# Reshaping a minibinder against the Gig2-like protein DreJ

The starting design is a 71-residue minibinder that lays its third strand alongside a strand of DreJ, a Gig2-like protein from Clupeocephala. Binder Glu20, Ala22 and Val24 make backbone hydrogen bonds with target Tyr143, Leu141 and Ile139, respectively. The binder's first helix covers the neighbouring surface, around target Ile28, Arg83, Lys85 and Ile139.

Target sequence: MWAEDDLGPTAPPCLESYRQPANGKEYIMYHGTSRVAAERILREGFRPSTKGMLGRGVYLSRDLEKASRYPLNLPENQRVIIRVKVNVGRVKRIDHQGHPMQKTWQRRYDTAWCPPECGMVESGLEEDCVRDPRQITVIDLIYPEPKEDCRIF

Starting design: MTRYTPDGALIVTVRLPGYESAFVMSPGNIDAVEEYIRALERRVANLPRRYRRTVRRLARIARRFRRELAQ

Modelled complex:
């Protein structure tokens, strides 16, 4: 759950994210975004990014705490986490900058997996990149709990 | 609280101590949502009654939504 004790710099690591997703399996993943972008995603579906570190795809993580940090340019109270189910298909591990398939894995694989603490992501937390939005099914939107007073609602 | 979007999805807001989310129910995702709700039922089985009640309400709403799609 986002607004619980599992978030923040002292939160325990998401242990599942240290293991490569198994080919052909489904996983719960998270996407941190703005409220406006979340509304568009609900109407129109996810759109692959063309500018990410792993090339074209939809960027997600199994680590909820990691997702809660995005977008970096918004205050926490303006962020939304989209919880999704992902069919990962064929998975490619990409674990260092300059990997031969870093931006071309999409030709043979359905999901690229960047493990935690491998030196590619500044946070040190897991990154997944999914080639086709049809692999993704939205479940719910998770809102941040204010650290101050949670007023009516 | 429940409401429909202009596109016909049903939004169900859940508020509990330490938790707020909005479930999105649509023809394309109702199977995934019900699967997730079944997992929630297992997680809340030993929690206070308000948690169990809320998850049962979610389950009822999801089942009704599916029934209405079949009509």
């Amino acid at each position: 759950m986002w607004a619980e004790d599992d978030l923040g710099p002292t939160a325990p690591p998401c242990l599942e994210s240290y293991r490569q997703p198994a080919n052909g399996k489904e996983y719960i993943m998270y996407h941190g975004t703005s409220r406006v972008a979340a509304e568009r995603i609900l109407r129109e579906g996810f759109r692959p990014s063309t500018k990410g570190m792993l090339g074209r795809g939809v960027y997600l993580s199994r680590d909820l705490e990691k997702a809660s940090r995005y977008p970096l340019n918004l205050p926490e109270n303006q962020r939304v986490i989209i919880r999704v189910k992902v069919n990962v298909g064929r998975v490619k591990r990409i674990d260092h900058q300059g990997h031969p398939m870093q931006k071309t894995w999409q030709r043979r694989y359905d999901t690229a997996w960047c493990p935690p603490e491998c030196g590619m992501v500044e946070s040190g937390l897991e990154e997944d990149c999914v080639r086709d939005p049809r692999q993704i099914t939205v479940i719910d939107l998770i809102y941040p709990e204010p650290k101050e007073d949670c007023r009516i609602f | 609280m429940t409401r429909y979007t202009p596109d016909g999805a049903l939004i169900v807001t859940v508020r509990l101590p330490g938790y707020e989310s909005a479930f999105v129910m649509s023809p394309g995702n109702i199977d995934a949502v019900e699967e997730y709700i079944r997992a929630l039922e297992r997680r809340v089985a030993n929690l206070p009654r308000r948690y169990r009640r809320t998850v049962r309400r979610l389950a009822r709403i999801a089942r009704r939504f599916r029934r209405e799609l079949a009509q």

All structures, and all verdicts on whether binding rises, falls or holds, come from computation rather than measurement. Each mutant is compared with the parent sequence, the best design up to that point.

## Met15, Trp20 and Trp21

The first mutant has methionine in place of Arg15 and tryptophan in place of both Glu20 and Ser21. Arg15, on strand 2, only grazes target Phe153. Glu20 rests on target Tyr143, while Ser21 hydrogen-bonds to target Asp140 and lies against Ile142.

Computed binding goes down sharply, and no reliable pose emerges. Adjacent tryptophans may be too bulky for the paired strand, though no single replacement can be blamed.

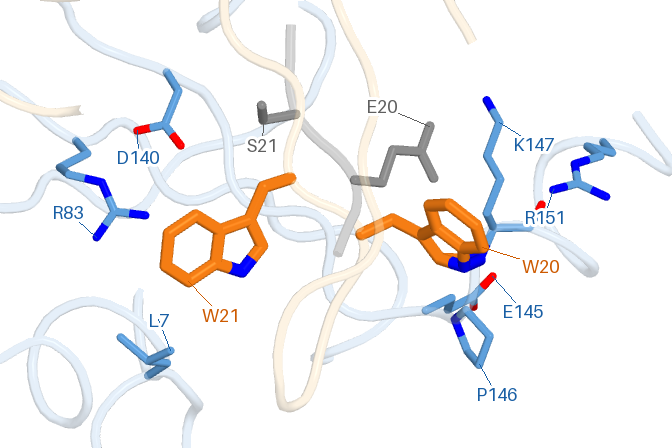
Tryptophan in place of Glu20 and Ser21 near target Asp140 and Pro146, with old side chains gray, new ones orange and target residues blue. These views use one predicted model apiece and draw its polar contacts as dashes; the description keeps to bonds found in a majority of the models.

## Ile20, Ile24 and Arg36

This mutant puts isoleucine in place of Glu20 and Val24, and arginine in place of Tyr36. Glu20 and Val24 belong to the paired strand, touching target Tyr143 and Leu42, respectively. Helical Tyr36 lies against target Ile28, Arg83 and Ile139 and hydrogen-bonds to Arg83.

Predicted affinity increases, and this becomes the parent sequence. In a shifted pose, both isoleucines keep their backbone bonds, Ile20 also reaches target Pro146, and Ile24 adds target Asp140 and Leu141. Binder Arg15 gains a salt bridge with target Glu145. Arg36 still touches target Ile139 but sits beside the like-charged Arg83. Isoleucine suits strands and adds nonpolar surface, which may outweigh that repulsion.

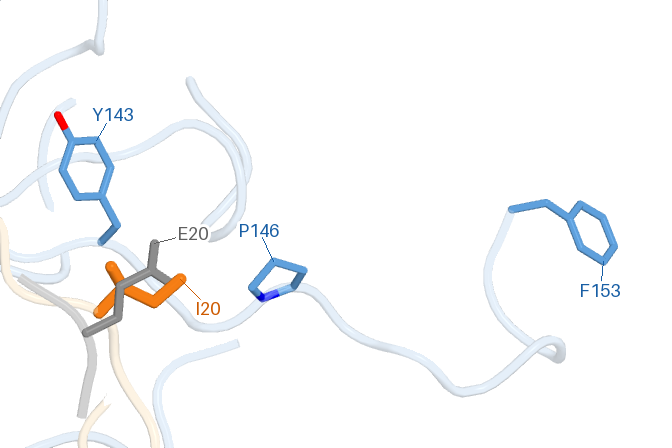
Isoleucine in place of Glu20, with target Tyr143, Pro146 and Phe153.

## Trp16, Thr21 and Leu32

Next come tryptophan in place of Leu16, threonine in place of Ser21 and leucine in place of Ala32. Leu16 brushes target Glu145, Ser21 bonds to target Asp140, and Ala32, in the helix, sits against target Ile139.

The mutant scores far below the parent sequence and cannot be placed with confidence. Every side chain grows, so crowding is plausible, perhaps where alanine lets the helix approach closely.

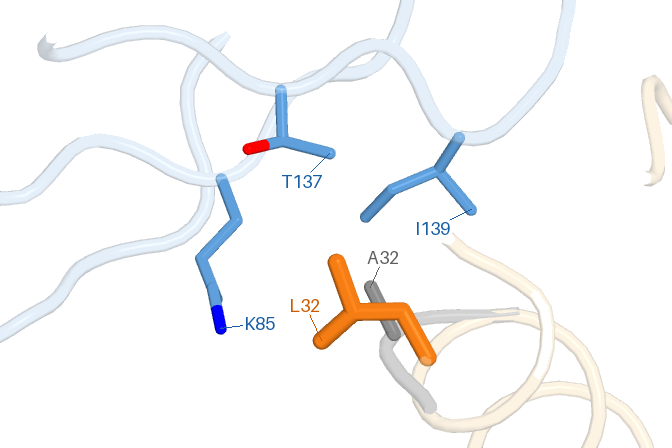
Leucine in place of Ala32, with target Lys85, Thr137 and Ile139.

## Arg23 and Lys43

Here arginine stands in place of Phe23 and lysine in place of Arg43. Phe23 covers target Ile139 and Asp140 from strand 3, and helical Arg43 forms a salt bridge with target Asp6.

The pair is predicted to be severely damaging, leaving no dependable pose. Lysine preserves the charge at 43, so the likelier cause is exchanging an aromatic ring for a charge beside target Ile139.

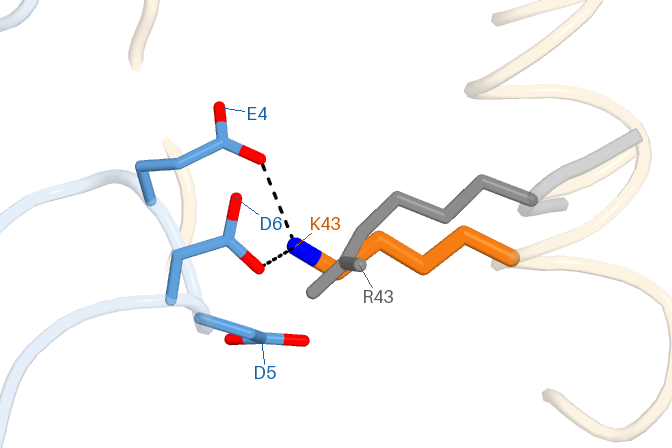
Lysine in place of Arg43, with target Glu4, Asp5 and Asp6.

## Lys16, Arg29 and Asn32

The replacements are lysine in place of Leu16, arginine in place of Asn29 and asparagine in place of Ala32. Leu16 is marginal to the interface, loop residue Asn29 hydrogen-bonds to the backbone of target Val138, and Ala32 meets target Ile139.

The mutant is predicted to bind much more weakly, with its position unresolved. Arginine may be too long to reproduce the backbone bond, and asparagine may fit poorly against a nonpolar side chain.

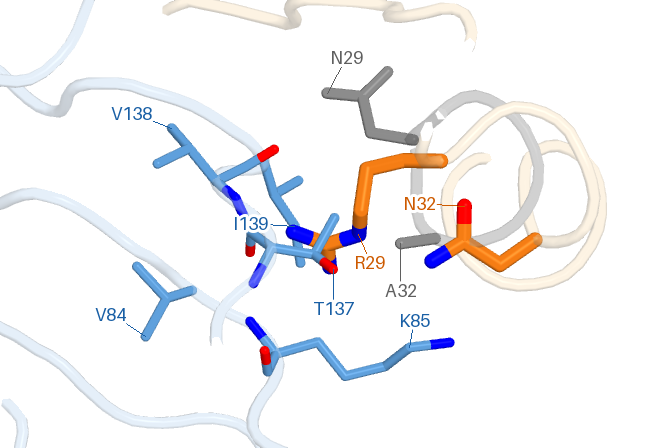
Arginine in place of Asn29 and asparagine in place of Ala32, laid onto the parent pose near target Val138 and Ile139.

## Ile15, Val17 and Arg35

This mutant carries isoleucine in place of Arg15, valine in place of Pro17 and arginine in place of Glu35. Arg15 and helical Glu35 form salt bridges with target Glu145 and Lys85, respectively, while Pro17, in a loop, skims target Glu4.

Predicted affinity decreases steeply, and no convincing complex forms. Neither original salt bridge is possible with the new side chains, which may account for the drop.

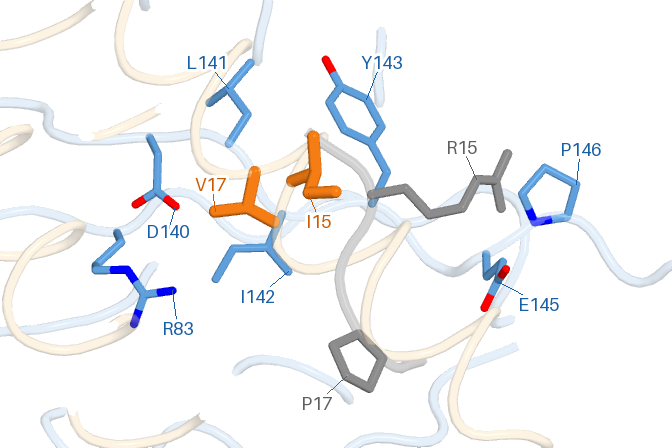
Isoleucine in place of Arg15 and valine in place of Pro17, laid onto the parent pose near target Tyr143 and Glu145.

## Tyr15 and Glu32

Tyrosine in place of Arg15 accompanies glutamate in place of Ala32. The arginine pairs with target Glu145, and the alanine lies on target Ile139.

Computed binding falls a long way, without a trustworthy pose. Tyrosine gives up the charge pairing, and glutamate probably brings unwelcome bulk and charge to a close nonpolar contact.

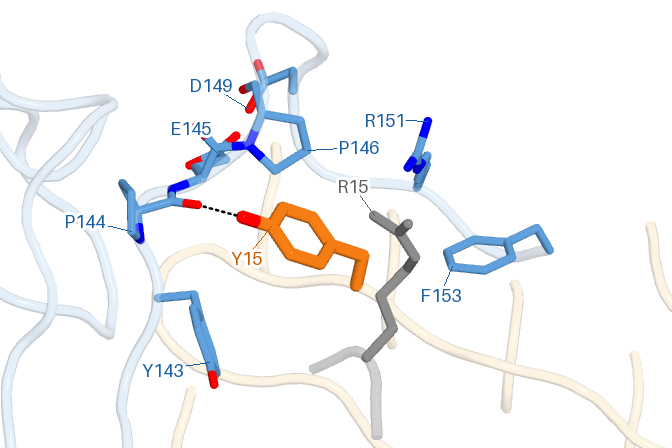
Tyrosine in place of Arg15, with target Tyr143, Glu145 and Phe153.

## Glu36 and Glu43

Glutamate goes in place of both Arg36 and Arg43. In the parent sequence, Arg36 touches target Arg83 and Ile139, and Arg43 pairs with target Asp6.

This mutant scores well below its parent. Glu36 forms a salt bridge with target Arg83 and stays on Ile139, but Glu43 finds no lasting partner. The pose shifts, parting binder Ile24 from target Asp140 and binder Ala32 from target Ile139. The new charge pair apparently cannot offset the other changes, which may include repulsion between Glu43 and the target's acidic N-terminal loop.

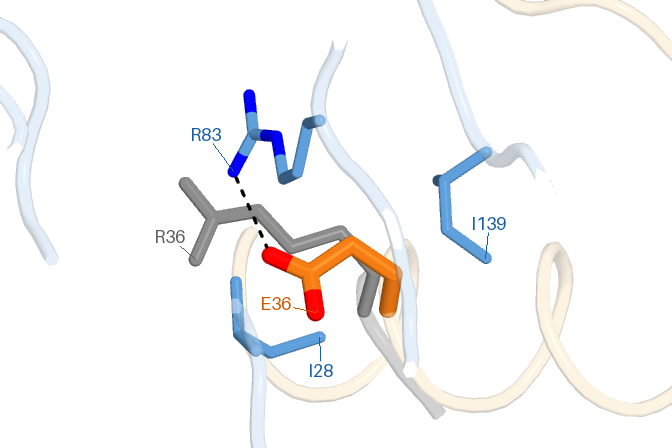
Glutamate in place of Arg36, with target Ile28, Arg83 and Ile139.

## Ser17, Asp29 and Met32

Serine in place of Pro17 is combined with aspartate in place of Asn29 and methionine in place of Ala32. The old residues graze target Glu4, bond to the target Val138 backbone and rest on target Ile139, respectively.

The combination is predicted to be very damaging, and its placement is uncertain. Aspartate lacks asparagine's hydrogen-bond donor, and methionine again enlarges position 32; either could matter.

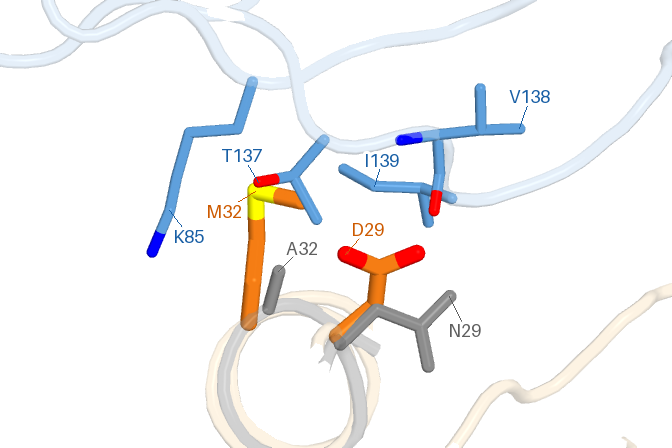
Aspartate in place of Asn29 and methionine in place of Ala32, laid onto the parent pose near target Thr137, Val138 and Ile139.

## Pro18, Phe19 and Lys35

This mutant has proline in place of Gly18, phenylalanine in place of Tyr19 and lysine in place of Glu35. Gly18 lightly touches target Met1 and Glu145, Tyr19 leans on target Ile142, and Glu35 pairs with target Lys85.

Predicted affinity drops greatly, and no firm pose is found. Proline may distort the turn into strand 3, while Lys35 would face a like charge.

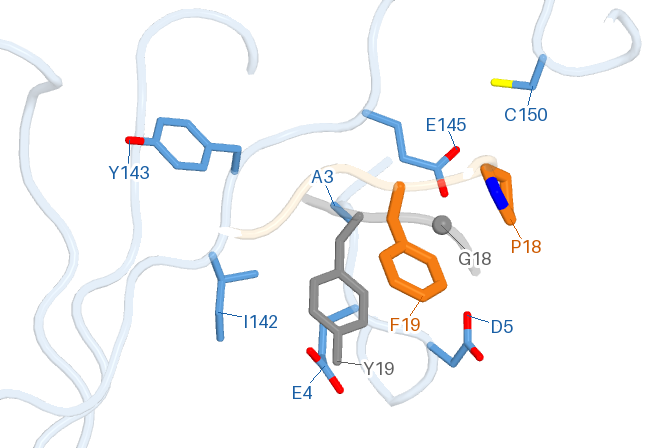
Proline in place of Gly18 and phenylalanine in place of Tyr19, with target Glu4, Ile142 and Glu145.

## Val17 and Arg19

Valine in place of Pro17 now comes with arginine in place of Tyr19. The proline makes only glancing contact with target Glu4, whereas the tyrosine lies against target Ile142.

The mutant is predicted to bind far more weakly and has no reliable pose. Losing the ring against target Ile142 is one possible cause, and loosening the loop is another.

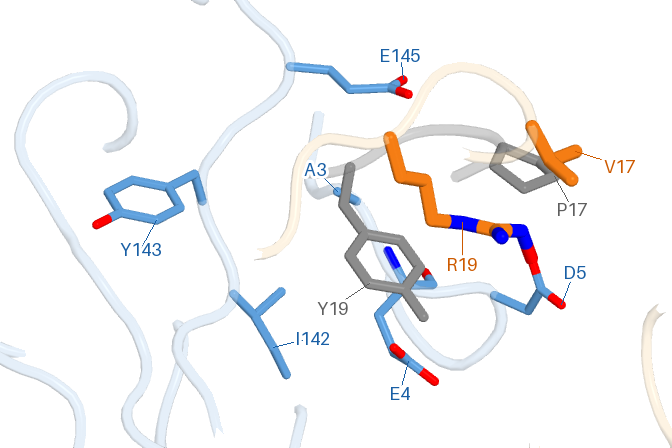
Valine in place of Pro17 and arginine in place of Tyr19, with target Glu4, Ile142 and Tyr143.

## Ala18 and Ile23

The replacements here are alanine in place of Gly18, which brushes target Met1 and Glu145, and isoleucine in place of Phe23, which covers target Ile139 and Asp140.

Computed binding goes down heavily, with no credible placement. The turn may need glycine's flexibility, or position 23 may need a flat ring rather than just a nonpolar side chain.

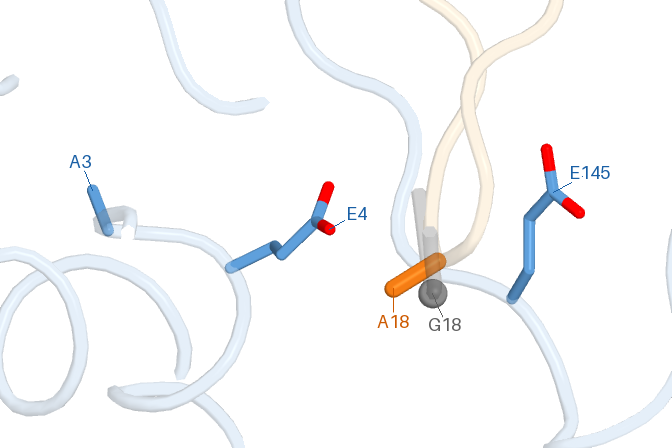
Alanine in place of Gly18, with target Ala3, Glu4 and Glu145.

## Leu17 and Arg35

This mutant combines leucine in place of Pro17 with arginine in place of Glu35. Pro17 sits at the fringe near target Glu4, and Glu35 forms its salt bridge with target Lys85.

It scores far below the parent sequence. Leu17 only skims target Ala3 and Glu4, and Arg35 pairs with target Glu26 but lies close to Lys85. Binder Tyr19 gains a hydrogen bond to target Glu4, while binder Arg43 loses target Asp6. As in the other mutants with a positive charge at 35, repulsion from target Lys85 may contribute.

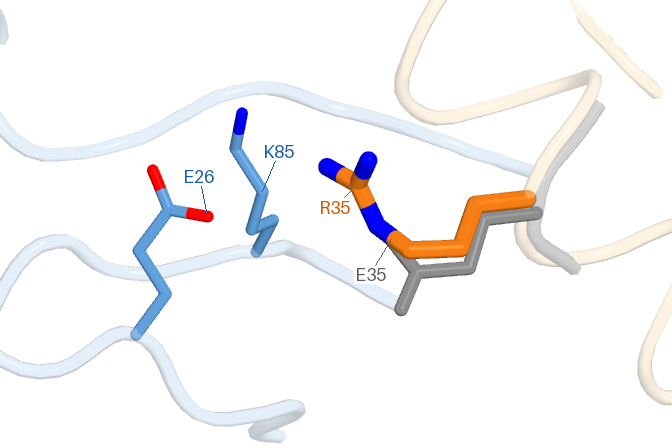
Arginine in place of Glu35, with target Glu26 and Lys85.

## Tyr36 and Glu39

Tyrosine goes in place of Arg36 and glutamate in place of Ala39, both in the first helix. Arg36 touches target Ile139 and the like-charged Arg83, while Ala39 has no consistent target contact.

The pair is predicted to be advantageous and is carried forward as the parent sequence. Tyr36 recovers its original contacts with target Ile28, Arg83 and Ile139, including the hydrogen bond to Arg83. Glu39 has no steady partner, so the restored ring is the likelier contributor, although it is not tested alone. The gain comes even though binder Arg43 loses target Asp6, Ala32 leaves target Ile139 and Glu35 approaches target Glu26.

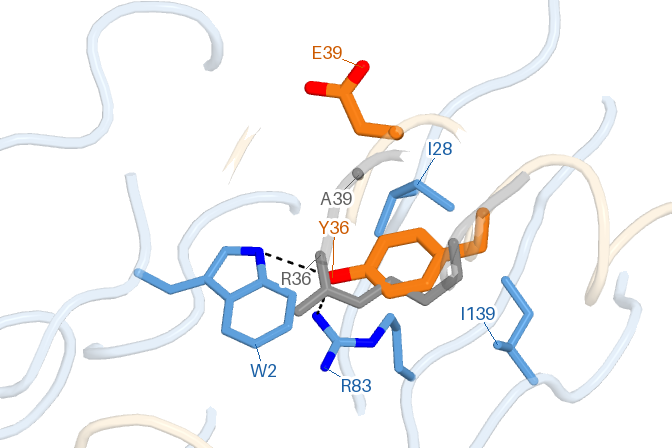
Tyrosine in place of Arg36 and glutamate in place of Ala39, with target Trp2, Ile28, Arg83 and Ile139.

## Asp29 and Trp43

Aspartate in place of Asn29 is paired with tryptophan in place of Arg43. Asn29 bonds to the target Val138 backbone, and Arg43 now merely grazes target Met1 and Trp2.

Predicted affinity decreases drastically, and the pose is unresolved. Since Arg43 makes so little contact, suspicion falls on losing the Asn29 amide, though tryptophan's bulk could also interfere.

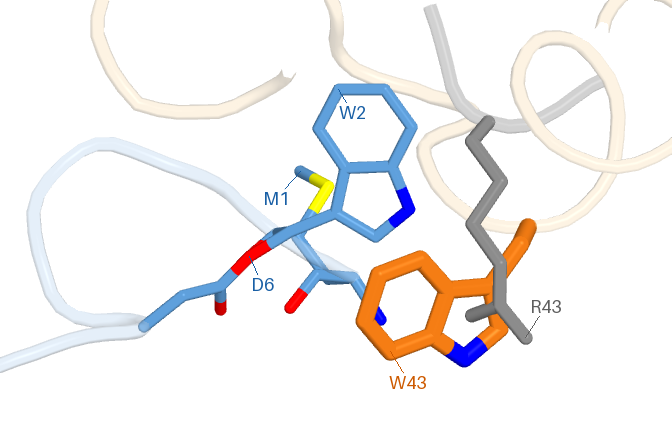
Tryptophan in place of Arg43, laid onto the parent pose near target Met1, Trp2 and Asp6.

## Tyr16, Leu19 and Trp40

This mutant has tyrosine in place of Leu16, leucine in place of Tyr19 and tryptophan in place of helical Leu40. In the current parent, all the old residues touch target Trp2, and Tyr19 also meets target Ile142.

Computed binding goes down markedly. The pose shifts: Tyr16 just reaches target Glu145, Leu19 keeps only target Ile142, and Trp40 has no stable contact. Binder Ile24 also leaves target Leu141. Dismantling the nonpolar cluster around target Trp2 is a likely cost.

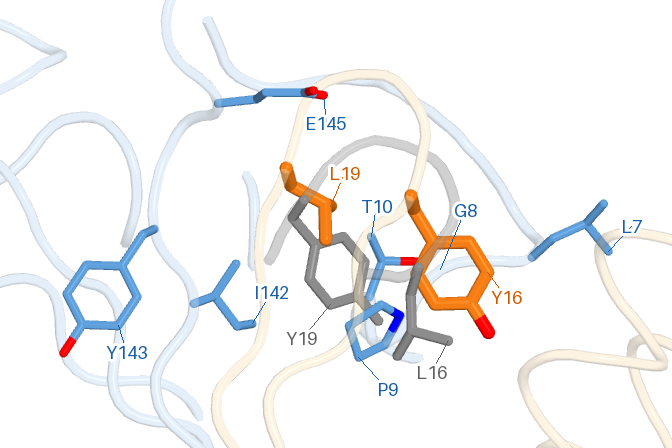
Tyrosine in place of Leu16 and leucine in place of Tyr19, with target Leu7, Ile142 and Glu145.

## Tyr15 and His21

Tyrosine in place of Arg15 returns, this time with histidine in place of Ser21. Arg15 pairs with target Glu145, and Ser21 bonds to target Asp140.

The mutant is predicted to bind more weakly. His21 hydrogen-bonds to target Arg83 and Asp140, and binder Gly18 gains a backbone bond with target Glu145, but Tyr15 hardly reaches that glutamate. The lost salt bridge may outweigh the added hydrogen bonds.

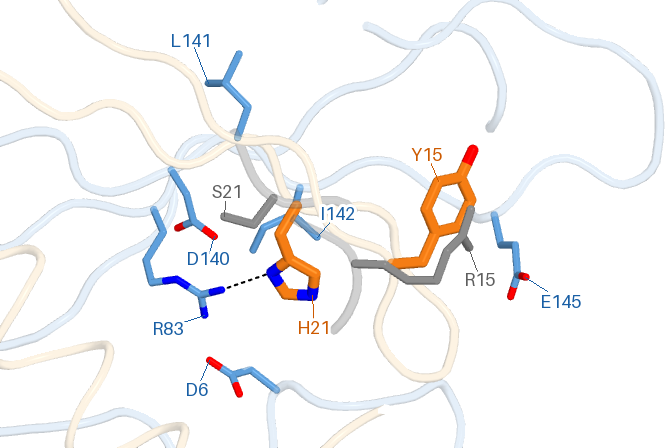
Tyrosine in place of Arg15 and histidine in place of Ser21, with target Arg83, Asp140 and Glu145.

## Glu19 and Trp20

Here glutamate stands in place of Tyr19 and tryptophan in place of Ile20. Tyr19 lies against target Trp2 and Ile142, and Ile20 makes a backbone bond with target Tyr143.

The mutant scores far below the parent sequence. In a shifted pose, Trp20 keeps the backbone bond and reaches target Pro146, while Glu19 pairs with target Arg83 close to the like-charged Asp140. That mixed electrostatic setting seems a poor exchange for the tyrosine's packing.

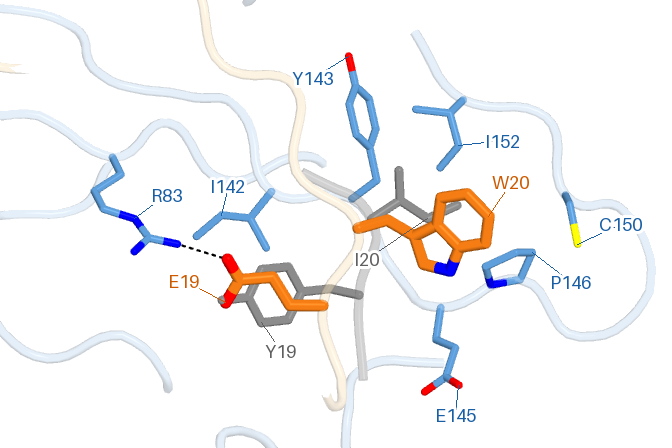
Glutamate in place of Tyr19 and tryptophan in place of Ile20, with target Arg83, Tyr143 and Pro146.

## Lys16, Phe19 and Tyr23

The replacements are lysine in place of Leu16, phenylalanine in place of Tyr19 and tyrosine in place of Phe23. Leu16 touches target Trp2, Tyr19 touches target Trp2 and Ile142, and Phe23 covers target Ile139 and Asp140.

Predicted affinity decreases, and the pose moves. Lys16 keeps target Trp2 and forms salt bridges with Glu4 and Asp5, but nears Arg83. Phe19 meets target Asp5, Leu7 and Ile142, and Tyr23 preserves the old contacts. Binder Tyr51 and Val55 gain target Trp2 and Gly18 bonds to the target Glu145 backbone, while Ile24 loses target Asp140. With so much gained, the contacts do not clearly explain the decline.

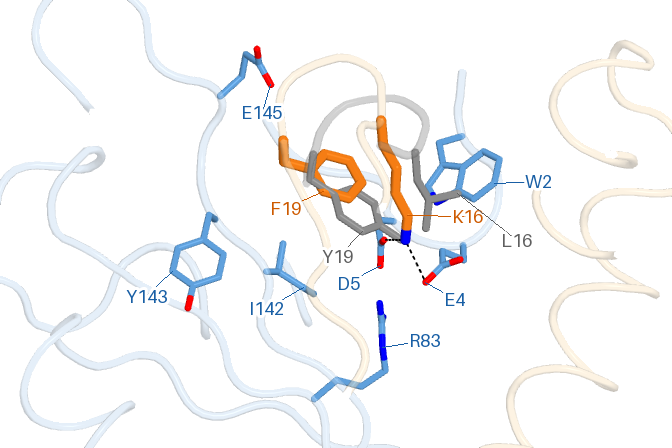
Lysine in place of Leu16 and phenylalanine in place of Tyr19, with target Trp2, Glu4, Asp5 and Ile142.

## The final design and what DreJ asks of a binder

The best design has isoleucine in place of Glu20 and Val24 and glutamate in place of Ala39, with Tyr36 restored. It scores far above the starting design, and its interface is predicted with confidence.

Final design: MTRYTPDGALIVTVRLPGYISAFIMSPGNIDAVEEYIRELERRVANLPRRYRRTVRRLARIARRFRRELAQ

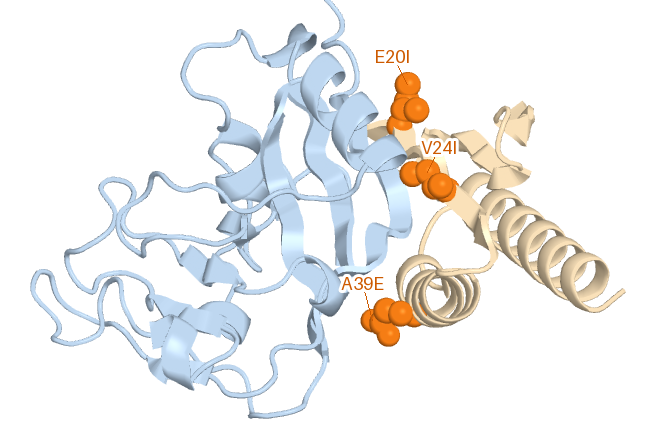
The final complex, with the target pale blue, the binder pale orange and side chains that differ from the start as orange spheres.

The predictions favor a strand paired with target Ile139, Leu141 and Tyr143 through the backbone of binder positions 24, 22 and 20. The favored side chains are isoleucine at 20 and 24, serine at 21 for target Asp140, and phenylalanine at 23 over target Ile139. Nearby, Leu16, Tyr19 and Leu40 gather around target Trp2, and Asn29 bonds to the target Val138 backbone. In the helix, the predictions favor a small residue at 32, nonpolar Val33 against target Ile139 and tyrosine at 36 across target Ile28, Arg83 and Ile139. Arg15 and Glu35 supply charges opposite target Glu145 and Lys85.

They disfavor mutants that enlarge position 32, put a positive charge at 35, remove Arg15 or Asn29, alter the Pro17–Gly18 turn, or lose the rings at 19 and 23. New salt bridges do not rescue the mutants that give up existing packing. Because every mutant combines replacements, each preference for a single position remains an inference.